User: The target is the YhcG N-terminal domain-containing protein from Xylanibacter.

Target sequence: MEEVGKYAQPEAQMLIEDLRQIVKQARIHVAATANYELTMMYWHIGERINRDLLGNQRVEYGKQIVTQVATQLQEEYGKRGFETRNIRRMMQFASLFT

Starting binder: MTEEQKEMLIKIMLKALKGDPEAGKLLLEFVELVKDEYEGLTKDEFAYELAEYVKENSDLDEDDIDFLRQLLAFAVHQVQ

A model of the two together, with the target as the first chain:
């Protein structure tokens, strides 16, 4: 049993460790849940762009569409997360898990 | 995780960053291999633990780590 709180009574040390675990688990759960919803959004965005490129395989279209998508999404939803590099990462992500 | 499994995870993550087409399959196989060690965790918590290991045991920048977090979250949810 790891020592918890130098000044706590022995019974309080077990209580404090239990409470610490409750707080830790809740904080992990919140962070992980928000991350998964963002993950699924990125997968779907990447998949939809990849599918569009299969329907139009002109090299110039492929180069231009990523930039256009990034610009439009940034205008509508803010720049964070929708940079061109991140859009390409979404496409790569969807390609890894079809 | 054993030391071999820890090394395997890092190798798979580096392959994913390089765009290796096999990285997705390898990651799903890896998650299947180790999932029983994390049975007491939710899928979200399991993915979080793997991502934290990669963050703490690599020199990758935050953008790369964010990408890998997404891959790990997806893979864990696909297996379980």
């Amino acid at each position: 049993m790891e020592e918890v709180g130098k000044y706590a009574q022995p019974e309080a040390q077990m209580l404090i460790e239990d409470l610490r675990q409750i707080v830790k688990q809740a904080r992990i759960h919140v962070a992980a849940t928000a991350n998964y919803e963002l993950t699924m959004m990125y997968w779907h965005i990447g998949e939809r762009i990849n599918r569009d490129l299969l329907g139009n395989q002109r090299v110039e279209y492929g180069k231009q569409i990523v930039t256009q998508v990034a610009t439009q999404l940034q205008e509508e939803y803010g720049k964070r997360g929708f940079e061109t590099r991140n859009i390409r990462r979404m496409m790569q992500f969807a390609s890894l898990f079809t | 995780m054993t030391e071999e499994q820890k090394e395997m995870l890092i190798k798979i993550m580096l392959k994913a960053l390089k765009g290796d087409p096999e990285a997705g399959k390898l990651l799903l196989e890896f998650v299947e291999l180790v999932k029983d060690e994390y049975e007491g965790l939710t899928k979200d918590e399991f993915a979080y633990e793997l991502a934290e290991y990669v963050k703490e045991n690599s020199d990758l920048d935050e953008d790369d780590i964010d990408f890998l977090r997404q891959l790990l979250a997806f893979a864990v949810h696909q297996v379980q």

All structures and binding outcomes here come from computed predictions, not measurements.

The first step makes L28K and D44E in the binder. What happens?

Reply: L28, in helix 2, rests on target F97, while D44, in helix 3, touches target A32 and hydrogen-bonds to T33. The pair is predicted to improve binding greatly, and this design becomes the current lead. K28 has no stable contact, but E44 lies against target A32 and Y36, and binder E45 gains a hydrogen bond to target H29. Glutamate's longer reach may help, though either substitution could be responsible.

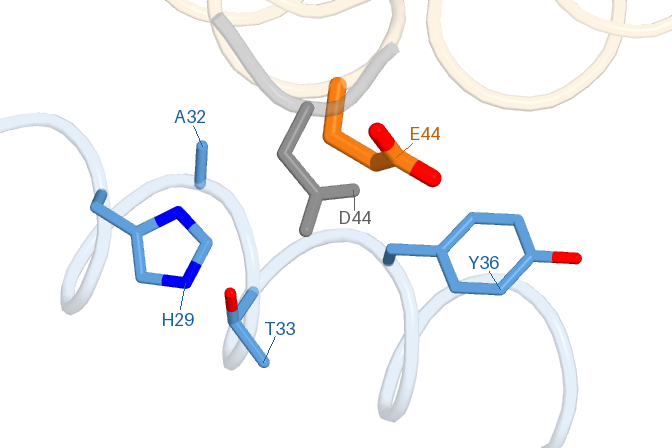
D44E beside target H29, A32, T33 and Y36, with the old side chain gray, the new one orange and target residues blue. Each close-up shows one of several predicted models, with close polar atoms joined by dashes; the text goes by what most predictions agree on, which may be fewer bonds.

User: What about K6L, L17F and E44Q?

Reply: In helix 1, K6 makes no lasting contact, while L17 touches target R89 and has a backbone hydrogen bond to Q92. E44 meets target A32 and Y36. The variant outperforms the current lead in silico and replaces it. L6 stays off the interface, F17 keeps the backbone bond, and Q44 retains only target Y36. Position 44 apparently needs no charge, but the contacts do not clearly explain the gain.

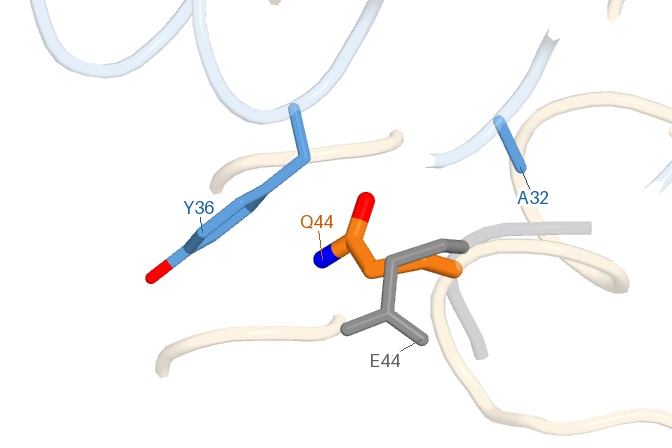
E44Q with target A32 and Y36.

User: Next come G24A, Y48F and R69Q.

Reply: G24 grazes target L96 and F97, Y48 covers target A31, A32 and N35, and R69, in helix 4, has a backbone hydrogen bond to that N35. This set is predicted to impair binding and is dropped. A24 reaches target F97, but F48 loses N35 and Q69 only brushes it. Loosening the hold on this polar residue may be the cost.

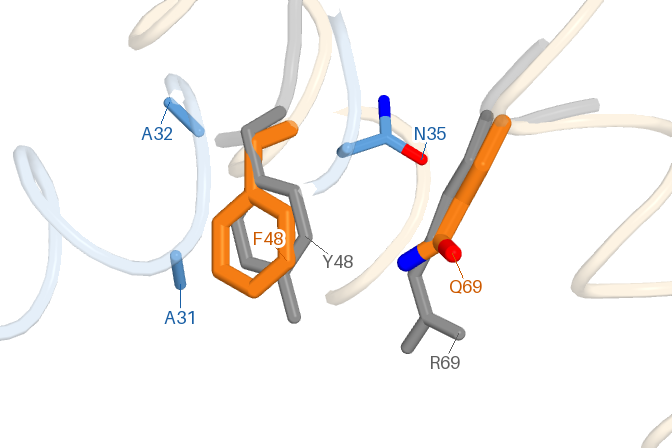
Y48F and R69Q near target A31, A32 and N35.

User: How do Q5E, K43P and Q70L fare?

Reply: Q5 and K43 have no regular target partners, whereas Q70, in helix 4, sits against target T39, Y42 and F93. Predicted binding improves, and all three carry forward. L70 keeps the same neighbors, and leucine plausibly suits their largely nonpolar surface better than an amide does. E5 and P43 stay off the target but could contribute indirectly.

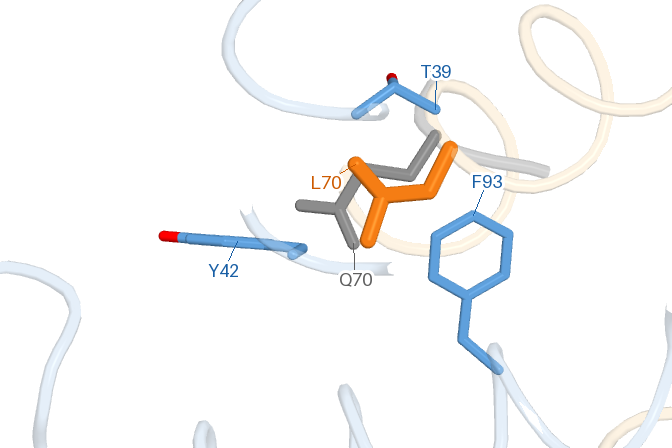
Q70L among target T39, Y42 and F93.

User: And Y48E with L71K?

Reply: Y48 lies across target A31, A32 and N35, and L71 leans on target F97. In silico the pair underperforms badly, so the current lead stays. No reliable binding arrangement emerges. Both substitutions put charges against mostly nonpolar surfaces, which probably makes burial costly.

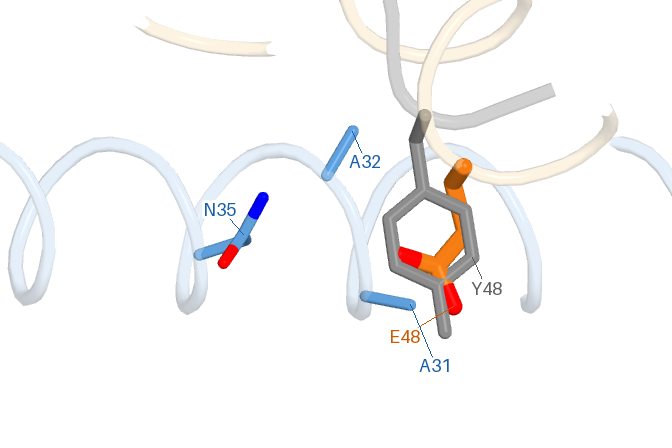
Y48E with target A31, A32 and N35.

User: What do F67Y, R69F and L70I do?

Reply: All sit in helix 4: F67 against target R89 and F93, R69 at target N35, and L70 against target T39, Y42 and F93. They are predicted to impair binding severely and are discarded. The complex cannot be modelled with confidence. An added hydroxyl, a new ring or isoleucine's branching near the backbone could each disturb the fit.

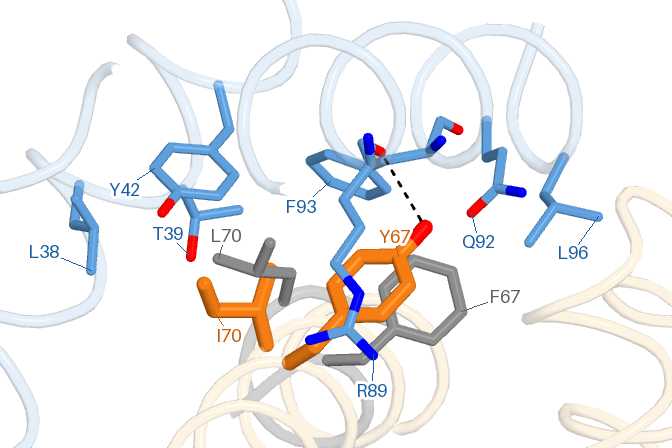
L70I and F67Y amid target L38, T39, Y42, R89, Q92, F93 and L96.

User: Suppose the substitutions are E49L and D64F.

Reply: E49 touches target I28, and D64 forms a salt bridge with target R89. This design falls far below the current lead in silico and is set aside. Its placement is uncertain. Swapping two acids for greasy side chains may suit the basic target surface poorly, but neither is tested alone.

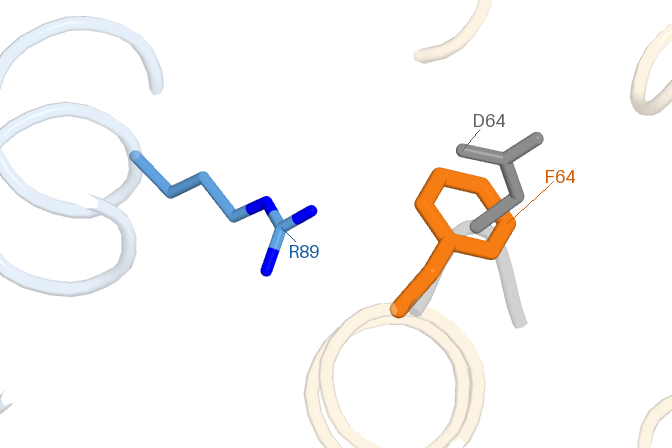
D64F beside target R89.

User: How about F17W and D64E?

Reply: F17 now rests on target R89 and has a backbone hydrogen bond to Q92, while D64 pairs with that R89. Together they are predicted to improve binding, giving a new current lead. W17 keeps both contacts and adds a backbone hydrogen bond to target R89, whereas E64 has no persistent partner. The salt bridge therefore seems dispensable, perhaps because the broad indole ring supports the arginine well.

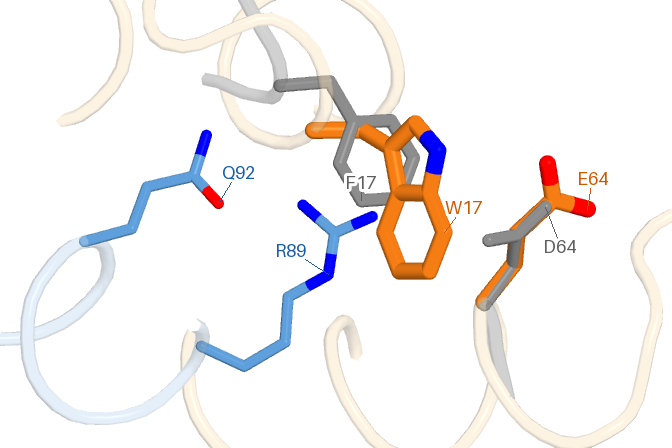
F17W and D64E near target R89 and Q92.

User: What follows from E45N and F67M?

Reply: E45 spans target I28, H29 and A32 and hydrogen-bonds to H29. F67 meets target R89 and F93. The variant underperforms by a wide margin in silico and is not kept. N45 holds the hydrogen bond but packs only against target I28, M67 makes no consistent contact, and binder W17 loses its bond to target R89. Reduced packing at both sites is a likely cause.

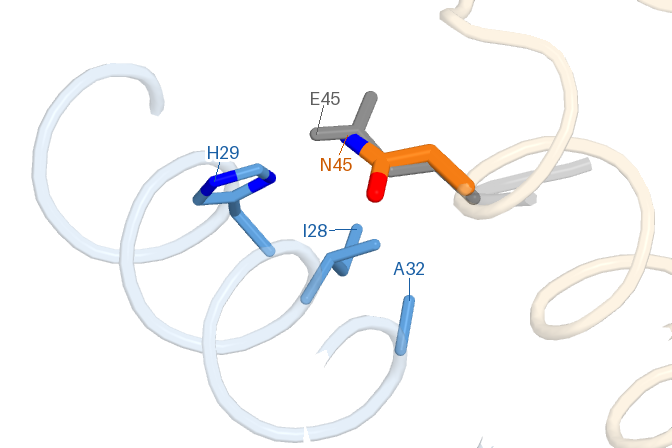
E45N with target I28, H29 and A32.

User: Consider D20M, G24W and L71P.

Reply: D20, in a loop, skims target L96, G24 skims target L96 and F97, and L71 contacts F97. Binding is predicted to be strongly impaired, leaving the current lead in place. No trustworthy pose results. Proline may distort helix 4, and tryptophan may not fit a glycine's space.

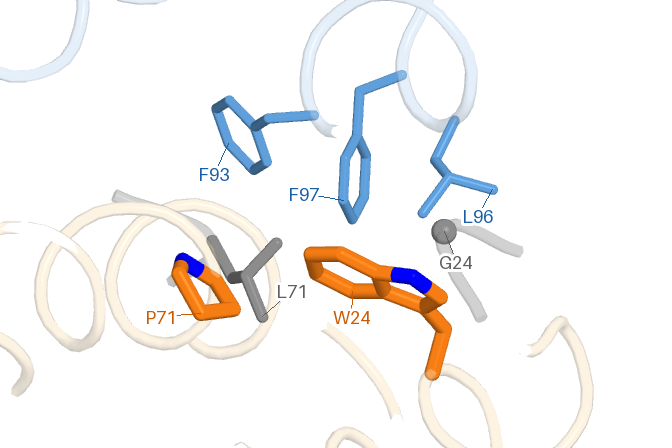
L71P and G24W near target F93, L96 and F97.

User: What about L70M, L71M and A75K?

Reply: L70 sits against target T39, Y42 and F93, while L71 and A75 both touch target F97. The trio underperforms in silico and is dropped. The methionines keep their partners, but K75 hardly reaches target F97, and binder F74, H77 and Q78 each lose a contact. A long, charged side chain may unsettle this end of helix 4.

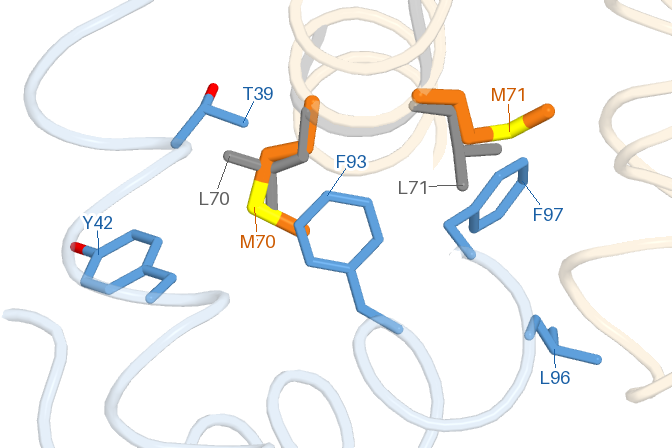
L70M and L71M with target T39, Y42, F93, L96 and F97.

User: And A23V with L70F?

Reply: A23, in helix 2, only grazes target L96, and L70 lies on target T39, Y42 and F93. The prediction is a large impairment of binding, so neither stays. V23 brushes target F97 and F70 adds target L38, but binder F67 loses target F93, and binder A75 and Q78 lose F97. The extra bulk may displace neighboring contacts.

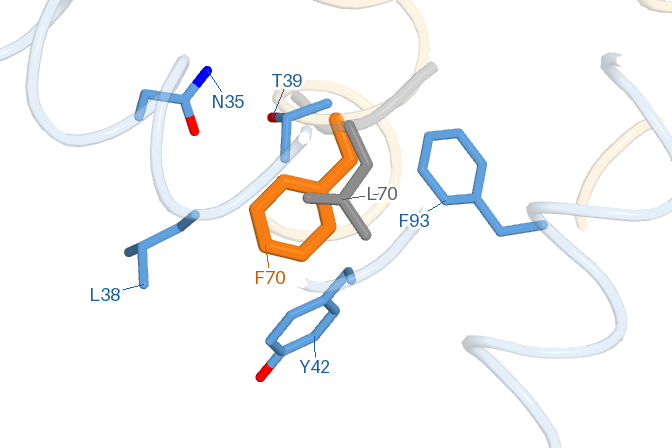
L70F among target N35, L38, T39, Y42 and F93.

User: How do G24M, D63Y and H77M perform?

Reply: G24 lies just within reach of target L96 and F97, and D63 forms a salt bridge with target R85. H77 touches target Y36 and M40 and hydrogen-bonds to Y36. The design underperforms sharply in silico and is discarded. It has no dependable pose. Removing two polar interactions could explain this, as could crowding at position 24.

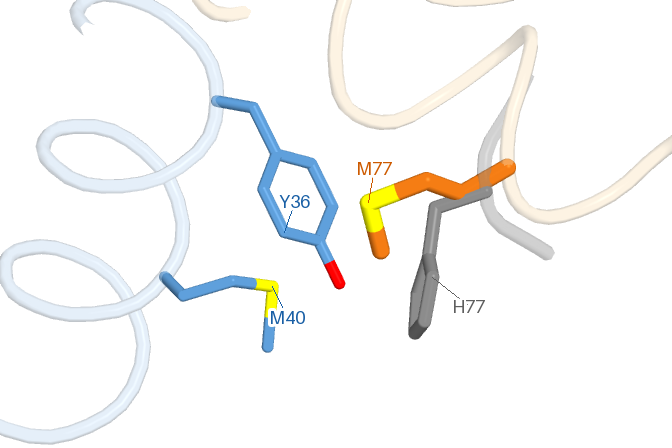
H77M beside target Y36 and M40.

User: What if L70M comes with L71F?

Reply: L70 contacts target T39, Y42 and F93, and L71 contacts target F97. These are predicted to impair binding, so the leucines remain. Both replacements keep the same partners, leaving the decline unexplained by contacts, although leucine's shape may simply fit better.

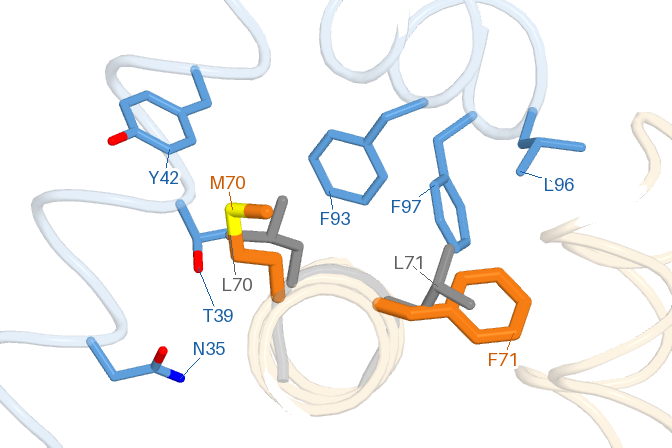
L70M and L71F near target N35, T39, Y42, F93, L96 and F97.

User: Now E49W and A73N?

Reply: E49 rests on target I28, and A73 on target T39. In silico the pair heavily underperforms the current lead, which stays. W49 keeps its partner and N73 adds target N35, but binder E45 loses its packing against target I28, H29 and A32. The larger side chains may shift how helix 3 sits.

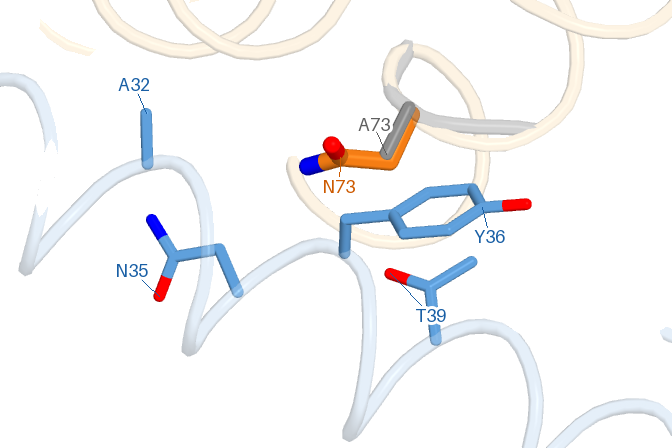
A73N with target A32, N35, Y36 and T39.

User: What comes of W17F, Y38P and L70A?

Reply: W17 engages target R89 and Q92, loop residue Y38 has no stable contact, and L70 meets target T39, Y42 and F93. Predicted binding is impaired, and the variant is dropped. The binder shifts position, with neither F17 nor P38 holding the target. A70 gains target L38 and a backbone hydrogen bond to T39 but loses F93. Shrinking two anchoring side chains may allow the slip.

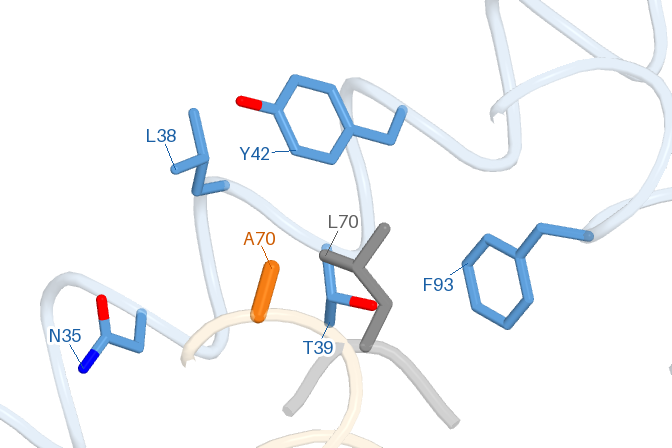
L70A among target N35, L38, T39, Y42 and F93.

User: And R69Q together with L70F?

Reply: R69 packs against target N35 and has a backbone hydrogen bond to it, while L70 touches target T39, Y42 and F93. This combination underperforms in silico and is not adopted. F70 again adds target L38, and Q69 barely meets N35 and T39. The extra reach apparently does not offset the weaker hold on N35.

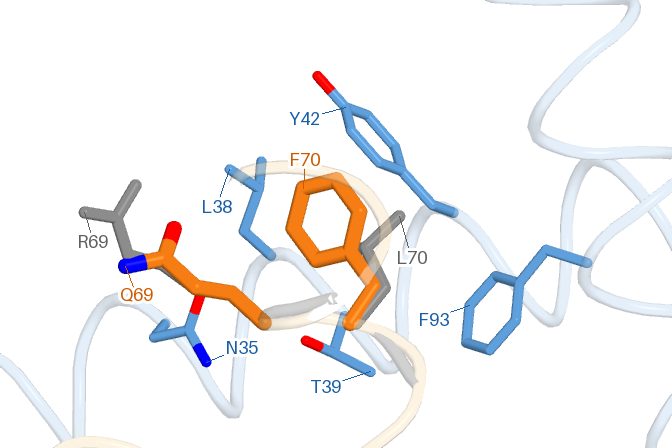
L70F and R69Q near target N35, L38, T39, Y42 and F93.

User: What do K11E, W17L and Q44D give?

Reply: K11, in helix 1, has no lasting partner, W17 holds target R89 and Q92, and Q44 lies against target Y36. They are predicted to impair binding greatly, and the current lead stands. No convincing pose forms. Positions 17 and 44 revert to their smaller starting residues, possibly giving up useful packing, though the charge reversal at 11 could also matter.

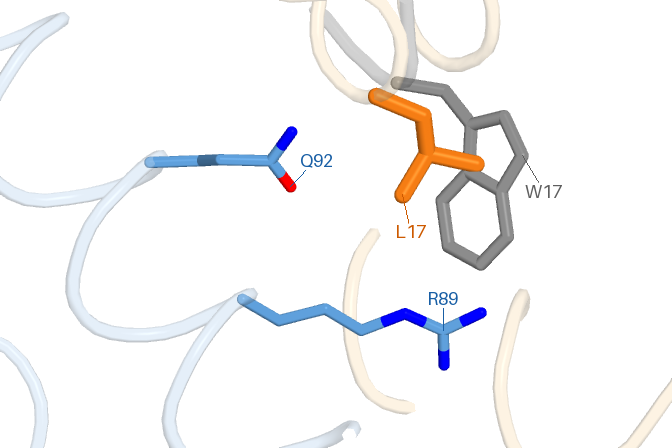
W17L beside target R89 and Q92.

User: Which design is best overall, and what does this target want?

Reply: The design from the F17W and D64E step is best, far outperforming the start in silico. It carries Q5E, K6L, L17W, L28K, K43P, D44Q, D64E and Q70L.

Final binder: MTEEELEMLIKIMLKAWKGDPEAGKLLKEFVELVKDEYEGLTPQEFAYELAEYVKENSDLDEDEIDFLRLLLAFAVHQVQ

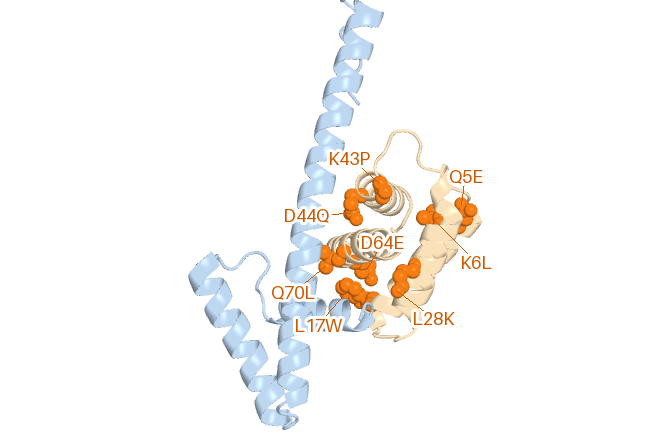
The whole final complex, with the target pale blue, the binder pale orange and side chains that differ from the start as orange spheres.

The predictions favor a nonpolar face on binder helix 4. That means leucine at 70 against target T39, Y42 and F93, phenylalanine at 67 against R89 and F93, and phenylalanine at 74 across T39, M40, W43, F93 and F97. Binder L71 and A75 cover target F97, and a small A73 meets T39.

Around this core, they favor binder W17 at target R89 and Q92, Q44 and H77 at target Y36, E45 at H29, E49 at I28, Y48 and R69 at N35, and D63 at R85. These preferences are inferred from grouped substitutions, and F74 is never varied.

The predictions argue against charges on the nonpolar patches, proline within helix 4, added bulk at 24 or 73, replacing leucine at 70 or 71, and trading the rim's polar contacts for greasy ones.